The starting design was an antibody Fv that sat against a helical face of the major pilus subunit operon regulatory protein of Escherichia coli. Every structure and outcome described here was a computed view of the interface, not a laboratory result.

Target: MSEYMKNEILEFLNRHNGGKTAEIAEALAVTDYQARYYLLLLEKEGMVQRSPLRRGMATYWFLKGEMQAGQNCSSTT

Starting design: VH: QVQLQESGPGLVKPSETLSLTCTVSGFSIKYYFWHWVRQAPGKGLEWLGVIDDDGDTSYNTPFTSRLTISVDTSKNQFSLKLSSVTAADTAVYYCARGGLPGIAHWGQGTLVTVSS VL: EIVLTQSPDFQSVTPKEKVTITCRASQSVGSLLHWYQQKPDQSPKLLIKHASTLESGIPSRFSGSGSGTDFTLTINSLEAEDAATYYCQQSYNAYGTFGQGTKLEIK

Here is the predicted structure of the unmutated complex.
Amino acid sequence: MSEYMKNEILEFLNRHNGGKTAEIAEALAVTDYQARYYLLLLEKEGMVQRSPLRRGMATYWFLKGEMQAGQNCSSTT
Amino acid sequence: QVQLQESGPGLVKPSETLSLTCTVSGFSIKYYFWHWVRQAPGKGLEWLGVIDDDGDTSYNTPFTSRLTISVDTSKNQFSLKLSSVTAADTAVYYCARGGLPGIAHWGQGTLVTVSS
Amino acid sequence: EIVLTQSPDFQSVTPKEKVTITCRASQSVGSLLHWYQQKPDQSPKLLIKHASTLESGIPSRFSGSGSGTDFTLTINSLEAEDAATYYCQQSYNAYGTFGQGTKLEIK
Repeated sequence: MSEYMKNEILEFLNRHNGGKTAEIAEALAVTDYQARYYLLLLEKEGMVQRSPLRRGMATYWFLKGEMQAGQNCSSTT
Repeated sequence: QVQLQESGPGLVKPSETLSLTCTVSGFSIKYYFWHWVRQAPGKGLEWLGVIDDDGDTSYNTPFTSRLTISVDTSKNQFSLKLSSVTAADTAVYYCARGGLPGIAHWGQGTLVTVSS
Repeated sequence: EIVLTQSPDFQSVTPKEKVTITCRASQSVGSLLHWYQQKPDQSPKLLIKHASTLESGIPSRFSGSGSGTDFTLTINSLEAEDAATYYCQQSYNAYGTFGQGTKLEIK
């Protein structure tokens, strides 16, 4: 159950090059609360990262390293 | 081991603001949801609200105009303020850590009495 | 808004008997329904998470079942120490809704 949801989130983030909590929740047919719970677990496990906090800005989630990679798609890796 | 400890005044006068702090030790406040729950003498558990590490809150409907929950990640603490209190707000107040698997970690609770 | 309704509100029970407590949700919560035990002057204690998963350290005489809207907590062979108030709680959304409680007393 928990592993299934984590994998679905990782797949979503891979396919869309990131996403907001609400977008992930809608795609997975879960509540924002449920999506955020799994995202926090994935972050604790080192699998995702969130955008830096900014006043009035929605939090974006990325696969670990891809927030920088999305801006550096010509990257050295 | 996660430990939660409520602190604050045990006696509050009517019409004033009830203010409590929960200190979290043994775990960073960053990765979970942090709840306040109260229980009036002889009554059931009443969920008040929740906050995450970003400061995003949800409040139980009857309390939306009076309740403020805040978080201080640098101190690993979260807090409750309930304004305009009456005798009906006399209760044991619990802080707790929760998430989708439920609320496994609770503070010991602190009694707050609202009395003139 | 999700409302959880427990039944019964109160039950006087004999040791060694089987006890069943129900919780009904006003809308589906999937398996995100949890059970707590609270003894006088103590904090609530999580017994069952995800409808049916026994929390570590909880005696095997406790079990949970159900999904969606109808949930059951069962105590097989009640012991005197099980006299307490029991609550269901949902984590489907951010609102940590509790049922009204079921008080069990020993006859």

With each chain numbered sequentially, VH F33 lay against target Y33, R36, Y37 and L40. VH L100 met target Y33, Q34, Y37 and Y38, and VH P101 also rested on target Y37. At one end, VH Y31 covered target E43 and K44, and VH F27 reached the same lysine. At the other, VL L32 touched target Q34, VL A94 touched target Y33, and VL Y92 made backbone hydrogen bonds to target T31 and Q34. Alongside, VH D52, D53 and D54 formed salt bridges with a basic patch made of target R36 and R50.

Each round was compared with the best design so far, called the reference. In round 1, predicted affinity for the target improved after VH G55E/D56Y. Neither original residue had held a steady contact. The new tyrosine lay against target R36, as aromatic rings often do with the flat end of an arginine, while the glutamate found no lasting partner and VH F27 left target K44. The credit could not be divided, and both substitutions entered the reference.

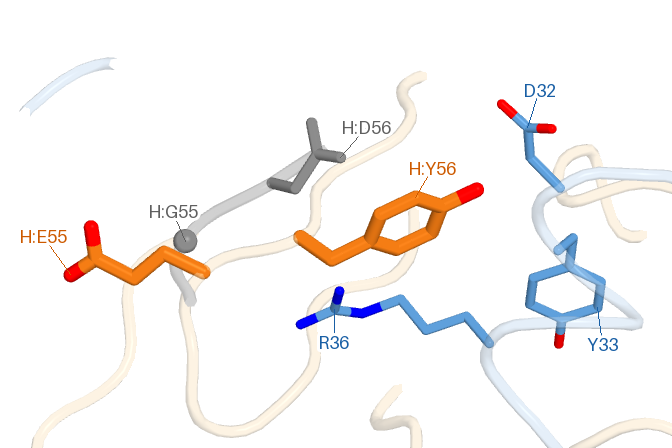
VH G55E/D56Y near target D32, Y33 and R36, with old side chains in gray, new ones in orange and target residues in blue. In every panel, a dashed line is a polar contact in that particular model; some don't hold up in repeat predictions, and the text doesn't count them.

Where VH I29L was made, in round 2, the computed affinity climbed. Neither isomer engaged the target steadily, but VH D54 gained a hydrogen bond to target T59. The altered branching may have adjusted how the binding loops were supported. The substitution was carried forward.

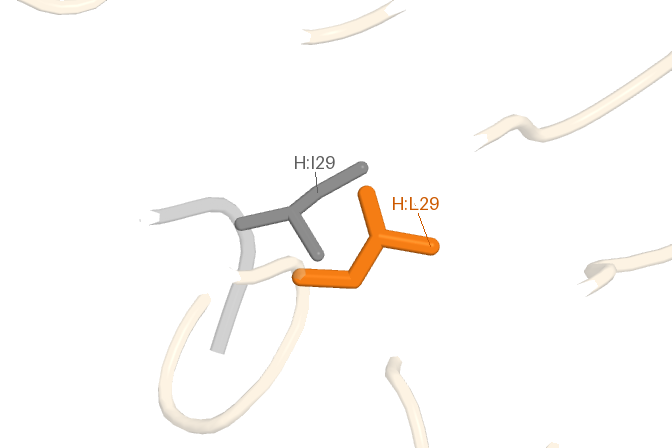
VH I29L, with no target residue near enough to be drawn.

With VH K30R/Y32E, in round 3, the complex was expected to form about as readily as before. The lysine had only grazed target E43 and R50, whereas arginine formed a salt bridge with the former and brought like charge near the latter. At VH 32, a hydrogen bond to target K44 became a salt bridge. However, VH D54 lost its salt bridges and hydrogen bond, so gains and losses may have cancelled. The reference stood.

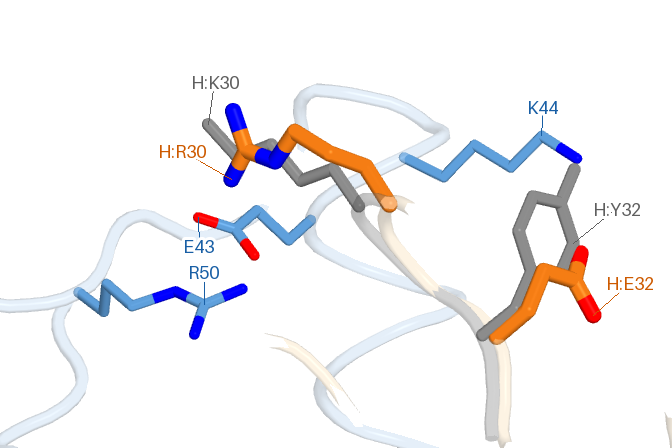
VH K30R/Y32E beside target E43, K44 and R50.

VH F33M/G98N, in round 4, was a large predicted loss for binding, and the Fv could no longer be placed reliably. A flexible methionine replaced the ring that had spanned target Y33, R36, Y37 and L40, and asparagine added bulk where glycine had skimmed target Y33. Either could have disturbed the central fit.

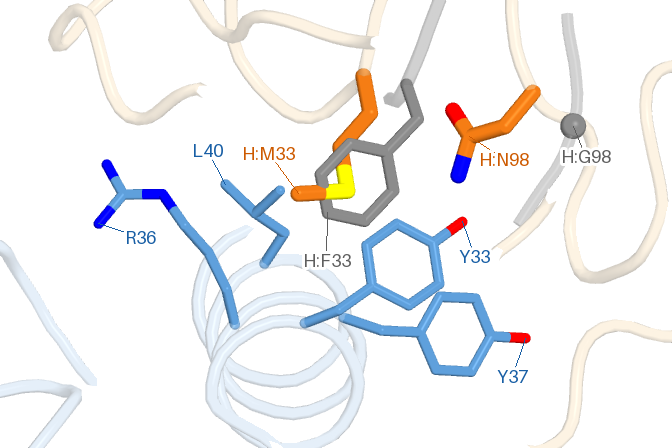
VH F33M/G98N with target Y33, R36, Y37 and L40.

Swapped into the reference in round 5, VH K30D/L100W severely impaired modelled binding and left the orientation uncertain. Tryptophan may have been too large for the leucine's place among target Y33, Q34, Y37 and Y38. The charge reversal at VH 30, near acidic target E43, was another possible cause.

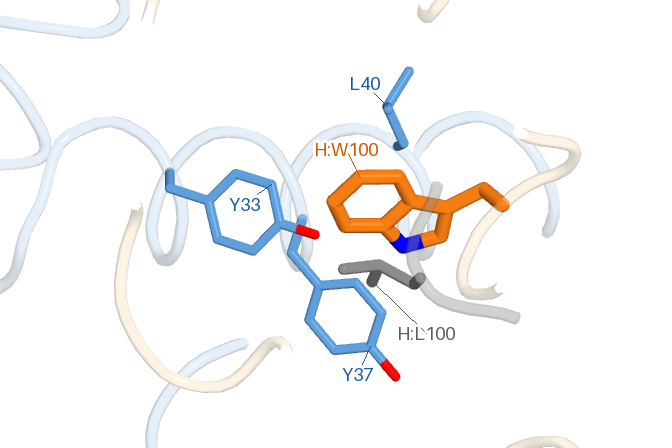
VH L100W with target Y33, Y37 and L40, the earlier binder superposed on the new pose.

In round 6, predicted affinity was reduced after VL A94S. Both side chains lay against target Y33, and the only contact gained was between VH D54 and target R50. A hydroxyl may have suited the aromatic surface less well than a plain methyl, but the contacts gave no clear explanation.

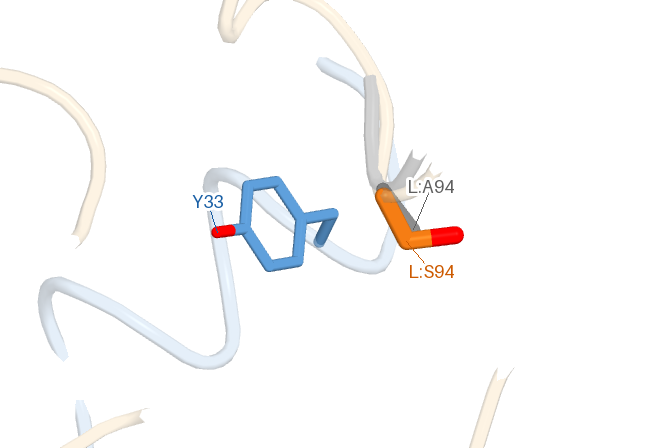
VL A94S beside target Y33.

Where VH Y31D/G98L was made, in round 7, the expected affinity fell steeply, and no dependable arrangement emerged. Aspartate removed the ring covering target E43 and K44 and offered a negative charge to a site that already held one. Leucine also demanded room that glycine had not needed, and the two effects were not separated.

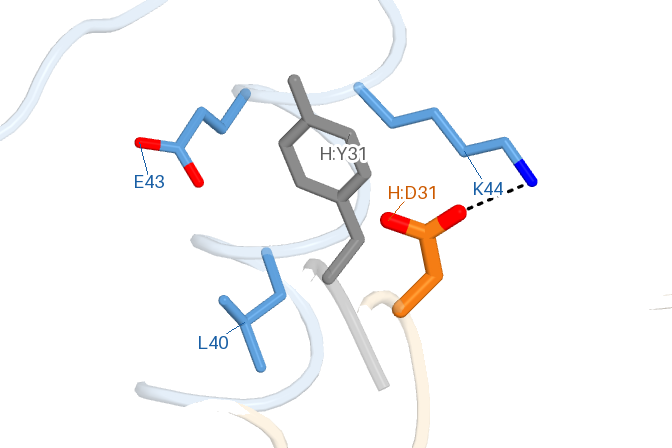
VH Y31D with target L40, E43 and K44.

With VH D52W/P101F, in round 8, the complex was predicted to form less readily. Tryptophan exchanged a salt bridge to target R36 for packing against target Y33 and R36, while phenylalanine kept the proline's contact with target Y37. VH D53 and E55 now paired with target R36, but VH F33 lost touch with it and VH D54 lost its salt bridges. The rearranged charge network was apparently a poor replacement, although the bulk at VH 101 may also have mattered.

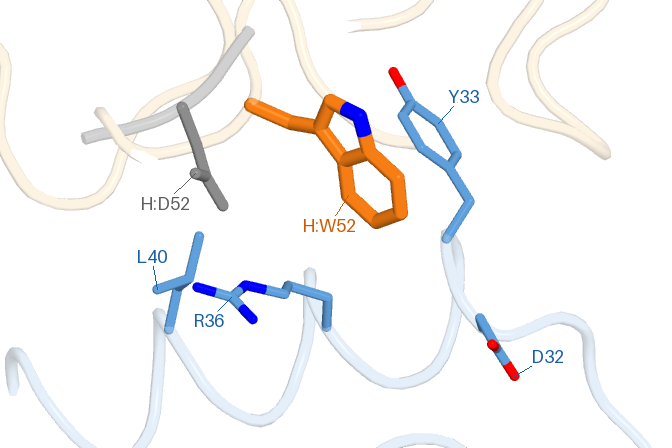
VH D52W among target D32, Y33, R36 and L40.

VH Y31D/VL L32S, in round 9, was a heavy loss for computed binding. Larger side chains gave way to small polar ones at both ends of the interface, where they had met target E43 and K44 on one side and target Q34 on the other. Lost packing was a plausible cause, but the new complex was too uncertain to interpret.

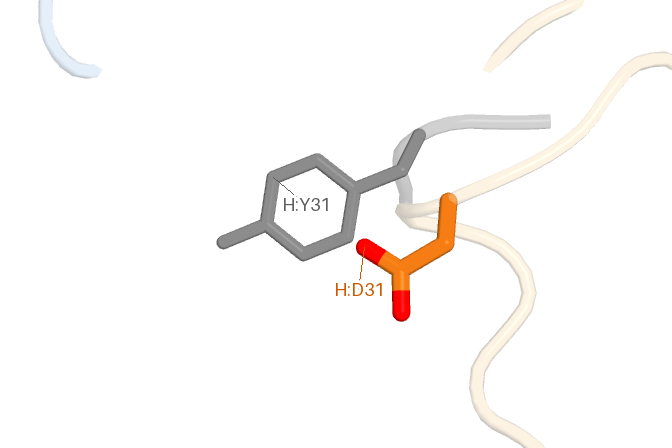
VH Y31D, the earlier binder superposed on the new pose, with no target residue near enough to be drawn.

Swapped into the reference alone in round 10, VH K30R did not appreciably alter predicted binding and was not kept. Arginine again replaced glancing contacts with a salt bridge to target E43, while approaching target R50. On this patch of mixed charge, repulsion probably offset attraction.

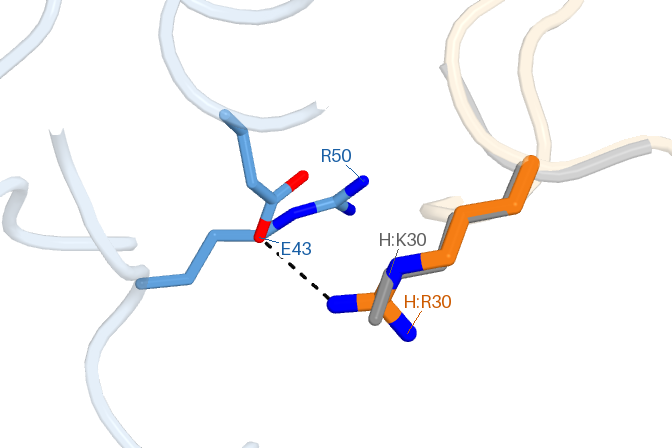
VH K30R beside target E43 and R50.

In round 11, modelled affinity was essentially unchanged after VH K30R/VL A94S. The arginine had the same charged neighbours as before, and serine retained the alanine's contact with target Y33. These contacts did not explain why the cost of serine alone failed to appear. Neither substitution was retained.

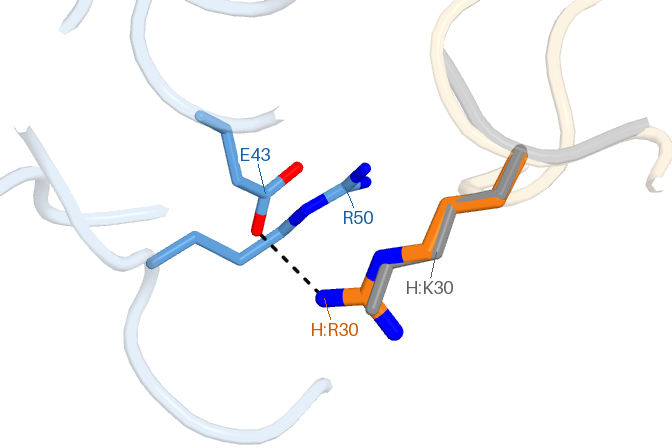
The VH K30R substitution of round 11, with target E43 and R50.

Where VH P101A was made, in round 12, the predicted affinity probably slipped. Proline had rested on target Y37, which alanine scarcely reached. Proline rings pack well on aromatic faces and also restrain loops, so either property could have been missed.

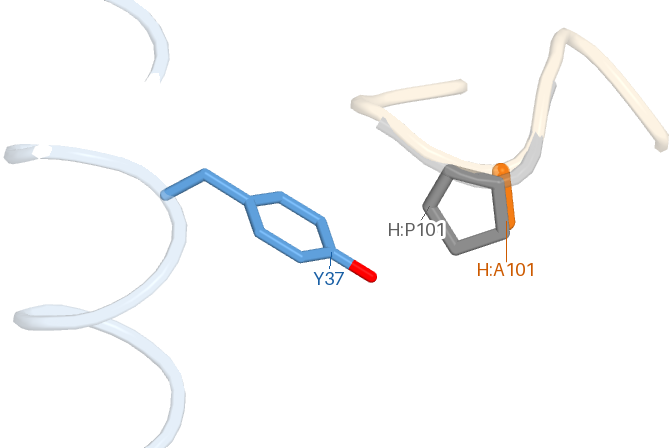
VH P101A beside target Y37.

With VH Y31M, in round 13, the complex was expected to form far less readily, and its geometry could not be settled. This single substitution showed the tyrosine's importance, which the paired substitutions of rounds 7 and 9 had only suggested. Its broad ring presumably covered the aliphatic stems of target E43 and K44 in a way that methionine could not.

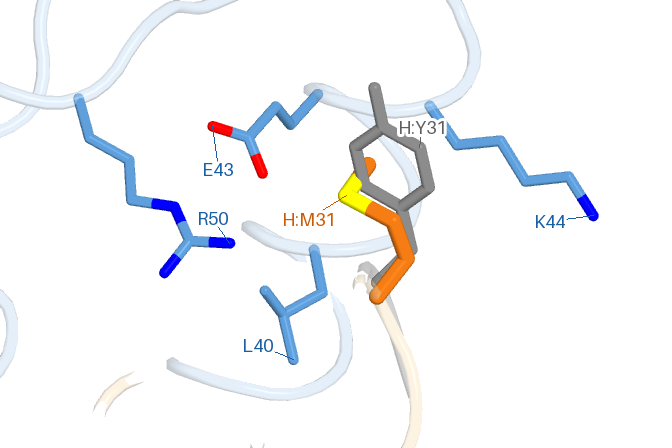
VH Y31M with target L40, E43, K44 and R50.

VH D54Q/L100Y, in round 14, was a major loss for predicted binding and yielded no trustworthy placement. Glutamine removed the charge of an aspartate that had bridged target R36 and R50 and hydrogen-bonded to target T59. Tyrosine put a large ring where leucine had nestled among the target's tyrosines. As in round 5, crowding at VH 100 was plausible, but the accompanying substitution left it unproven.

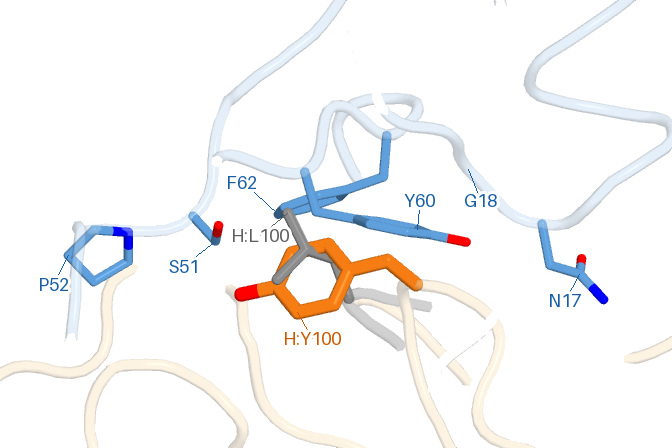
VH L100Y with target N17, G18, S51, P52, Y60 and F62, the earlier binder superposed on the new pose.

Swapped into the reference in round 15, VL N93T/A94L greatly impaired computed binding. Threonine lost the asparagine's faint contact with target T31, and leucine, like alanine, lay against target Y33. Elsewhere, VL L32 parted from target Q34 and VH K30 approached the like charge of target R50, although VH Y56 gained a hydrogen bond to the backbone of target Y33. The altered loop may have shifted the seating of the whole Fv.

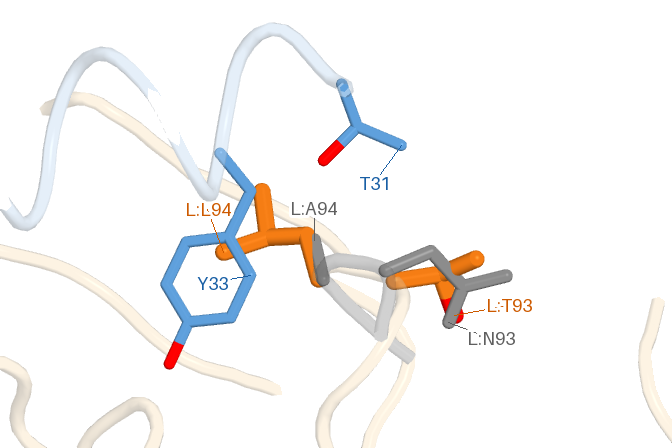
VL N93T/A94L beside target T31 and Y33.

In round 16, predicted affinity was sharply reduced after VH Y56I. In the reference, the tyrosine lay against both target Y33 and R36. Isoleucine reached only the arginine, and VH D54 lost its hydrogen bond to target T59. The position seemed to need the reach and flatness of a ring more than hydrophobicity alone.

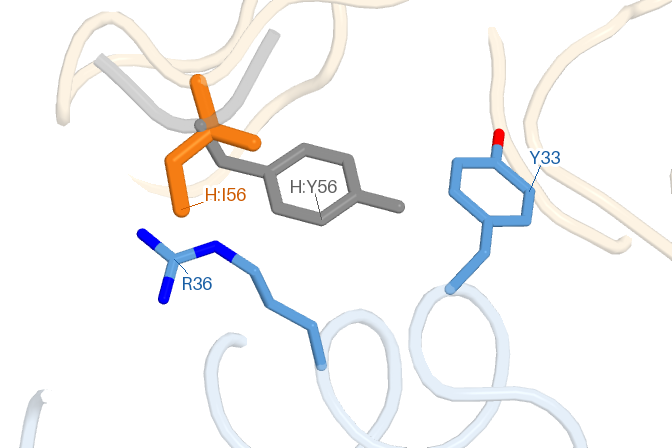
VH Y56I beside target Y33 and R36.

Where VH K30R/E55G was made, in round 17, the modelled affinity dropped markedly. The arginine repeated the contacts that had been neutral in round 10, which pointed to the return of glycine as the cause. Neither residue at VH 55 held the target steadily, yet VH Y56 lost target R36 and VH D54 lost target T59. Glycine may have loosened the loop, and new contacts with target R36 and M1 evidently did not compensate.

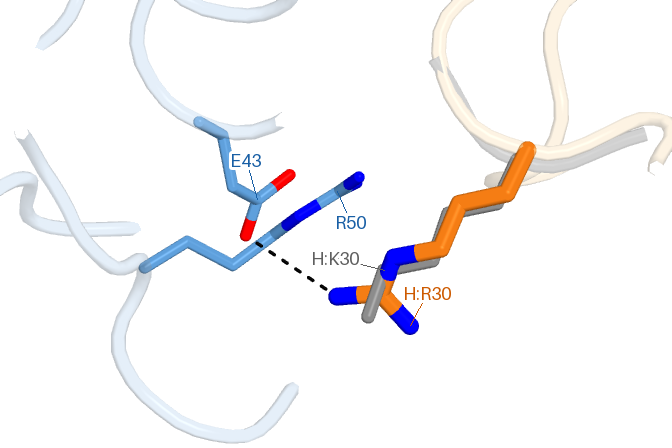
The VH K30R substitution of round 17, with target E43 and R50.

With VH D52M/D53W, in round 18, the complex was predicted to form much less readily. The aspartates had paired with target R36 and R50, respectively. Methionine lay against target R36 and L40, while tryptophan merely brushed target E43 and R50. As round 8 had suggested, nonpolar bulk seemed a poor exchange for complementary charge here.

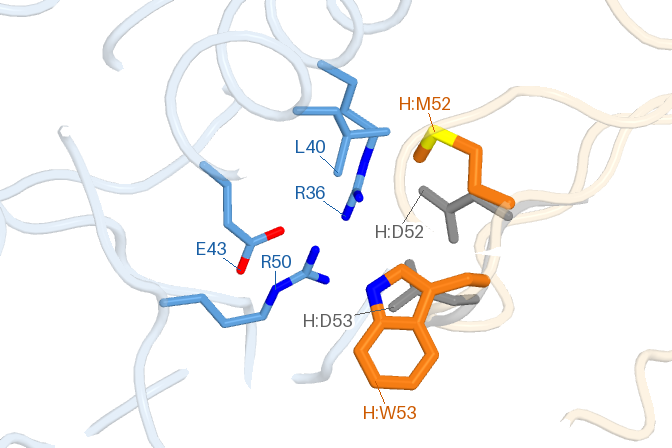
VH D52M/D53W with target R36, L40, E43 and R50.

VH Y32E/T57K, in round 19, was a slight gain for predicted binding, and the pair was kept. The glutamate only grazed target K44, to which tyrosine had hydrogen-bonded, and neither residue at VH 57 made a steady contact. VH D54 also lost its hydrogen bond to target T59, so the contacts did not account for the gain.

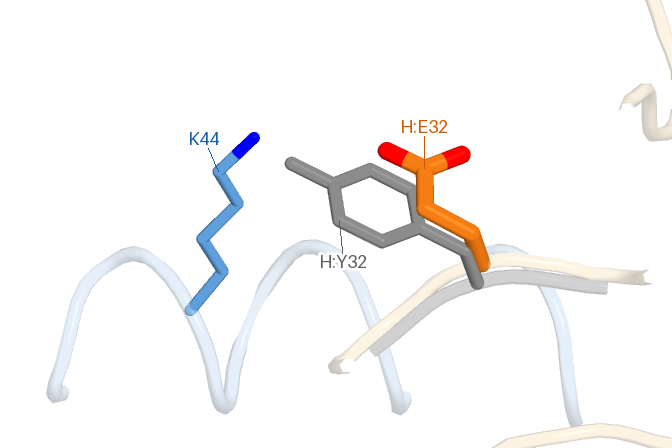
VH Y32E beside target K44.

The best design overall thus carried VH I29L/Y32E/G55E/D56Y/T57K with an unchanged VL. It was predicted to bind far better than the starting design, with moderate confidence in the modelled interface.

Final design: VH: QVQLQESGPGLVKPSETLSLTCTVSGFSLKYEFWHWVRQAPGKGLEWLGVIDDDEYKSYNTPFTSRLTISVDTSKNQFSLKLSSVTAADTAVYYCARGGLPGIAHWGQGTLVTVSS VL: EIVLTQSPDFQSVTPKEKVTITCRASQSVGSLLHWYQQKPDQSPKLLIKHASTLESGIPSRFSGSGSGTDFTLTINSLEAEDAATYYCQQSYNAYGTFGQGTKLEIK

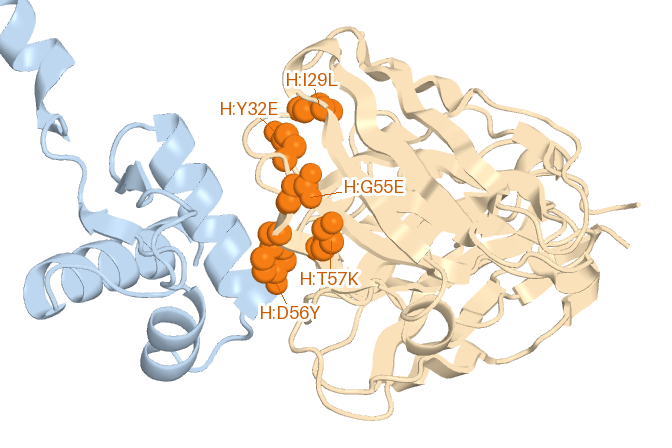
The final complex, with the target in pale blue, the binder in pale orange and side chains that differ from the start as orange spheres.

The predictions favored a close hydrophobic fit around target Y33 and Y37, supplied by VH F33, L100 and probably P101. They favored tyrosine at VH 31, over target E43 and K44, and at VH 56, against target Y33 and R36, both preferences being supported by single substitutions. Target R36 and R50 were best met by the aspartates at VH 52 to 54, while VL L32, the backbone bonds of VL Y92 and a small residue at VL 94 held the end near target T31 and Q34. Leucine at VH 29 and, by inference, glutamate at VH 55 helped without steady contact. An added salt bridge from VH 30 brought no clear benefit. The changes to avoid, though several were tested only in pairs, were removing the interface's aromatic rings, trading its aspartates for uncharged bulk, enlarging VH 98, VH 100 or VL 94, and restoring glycine at VH 55.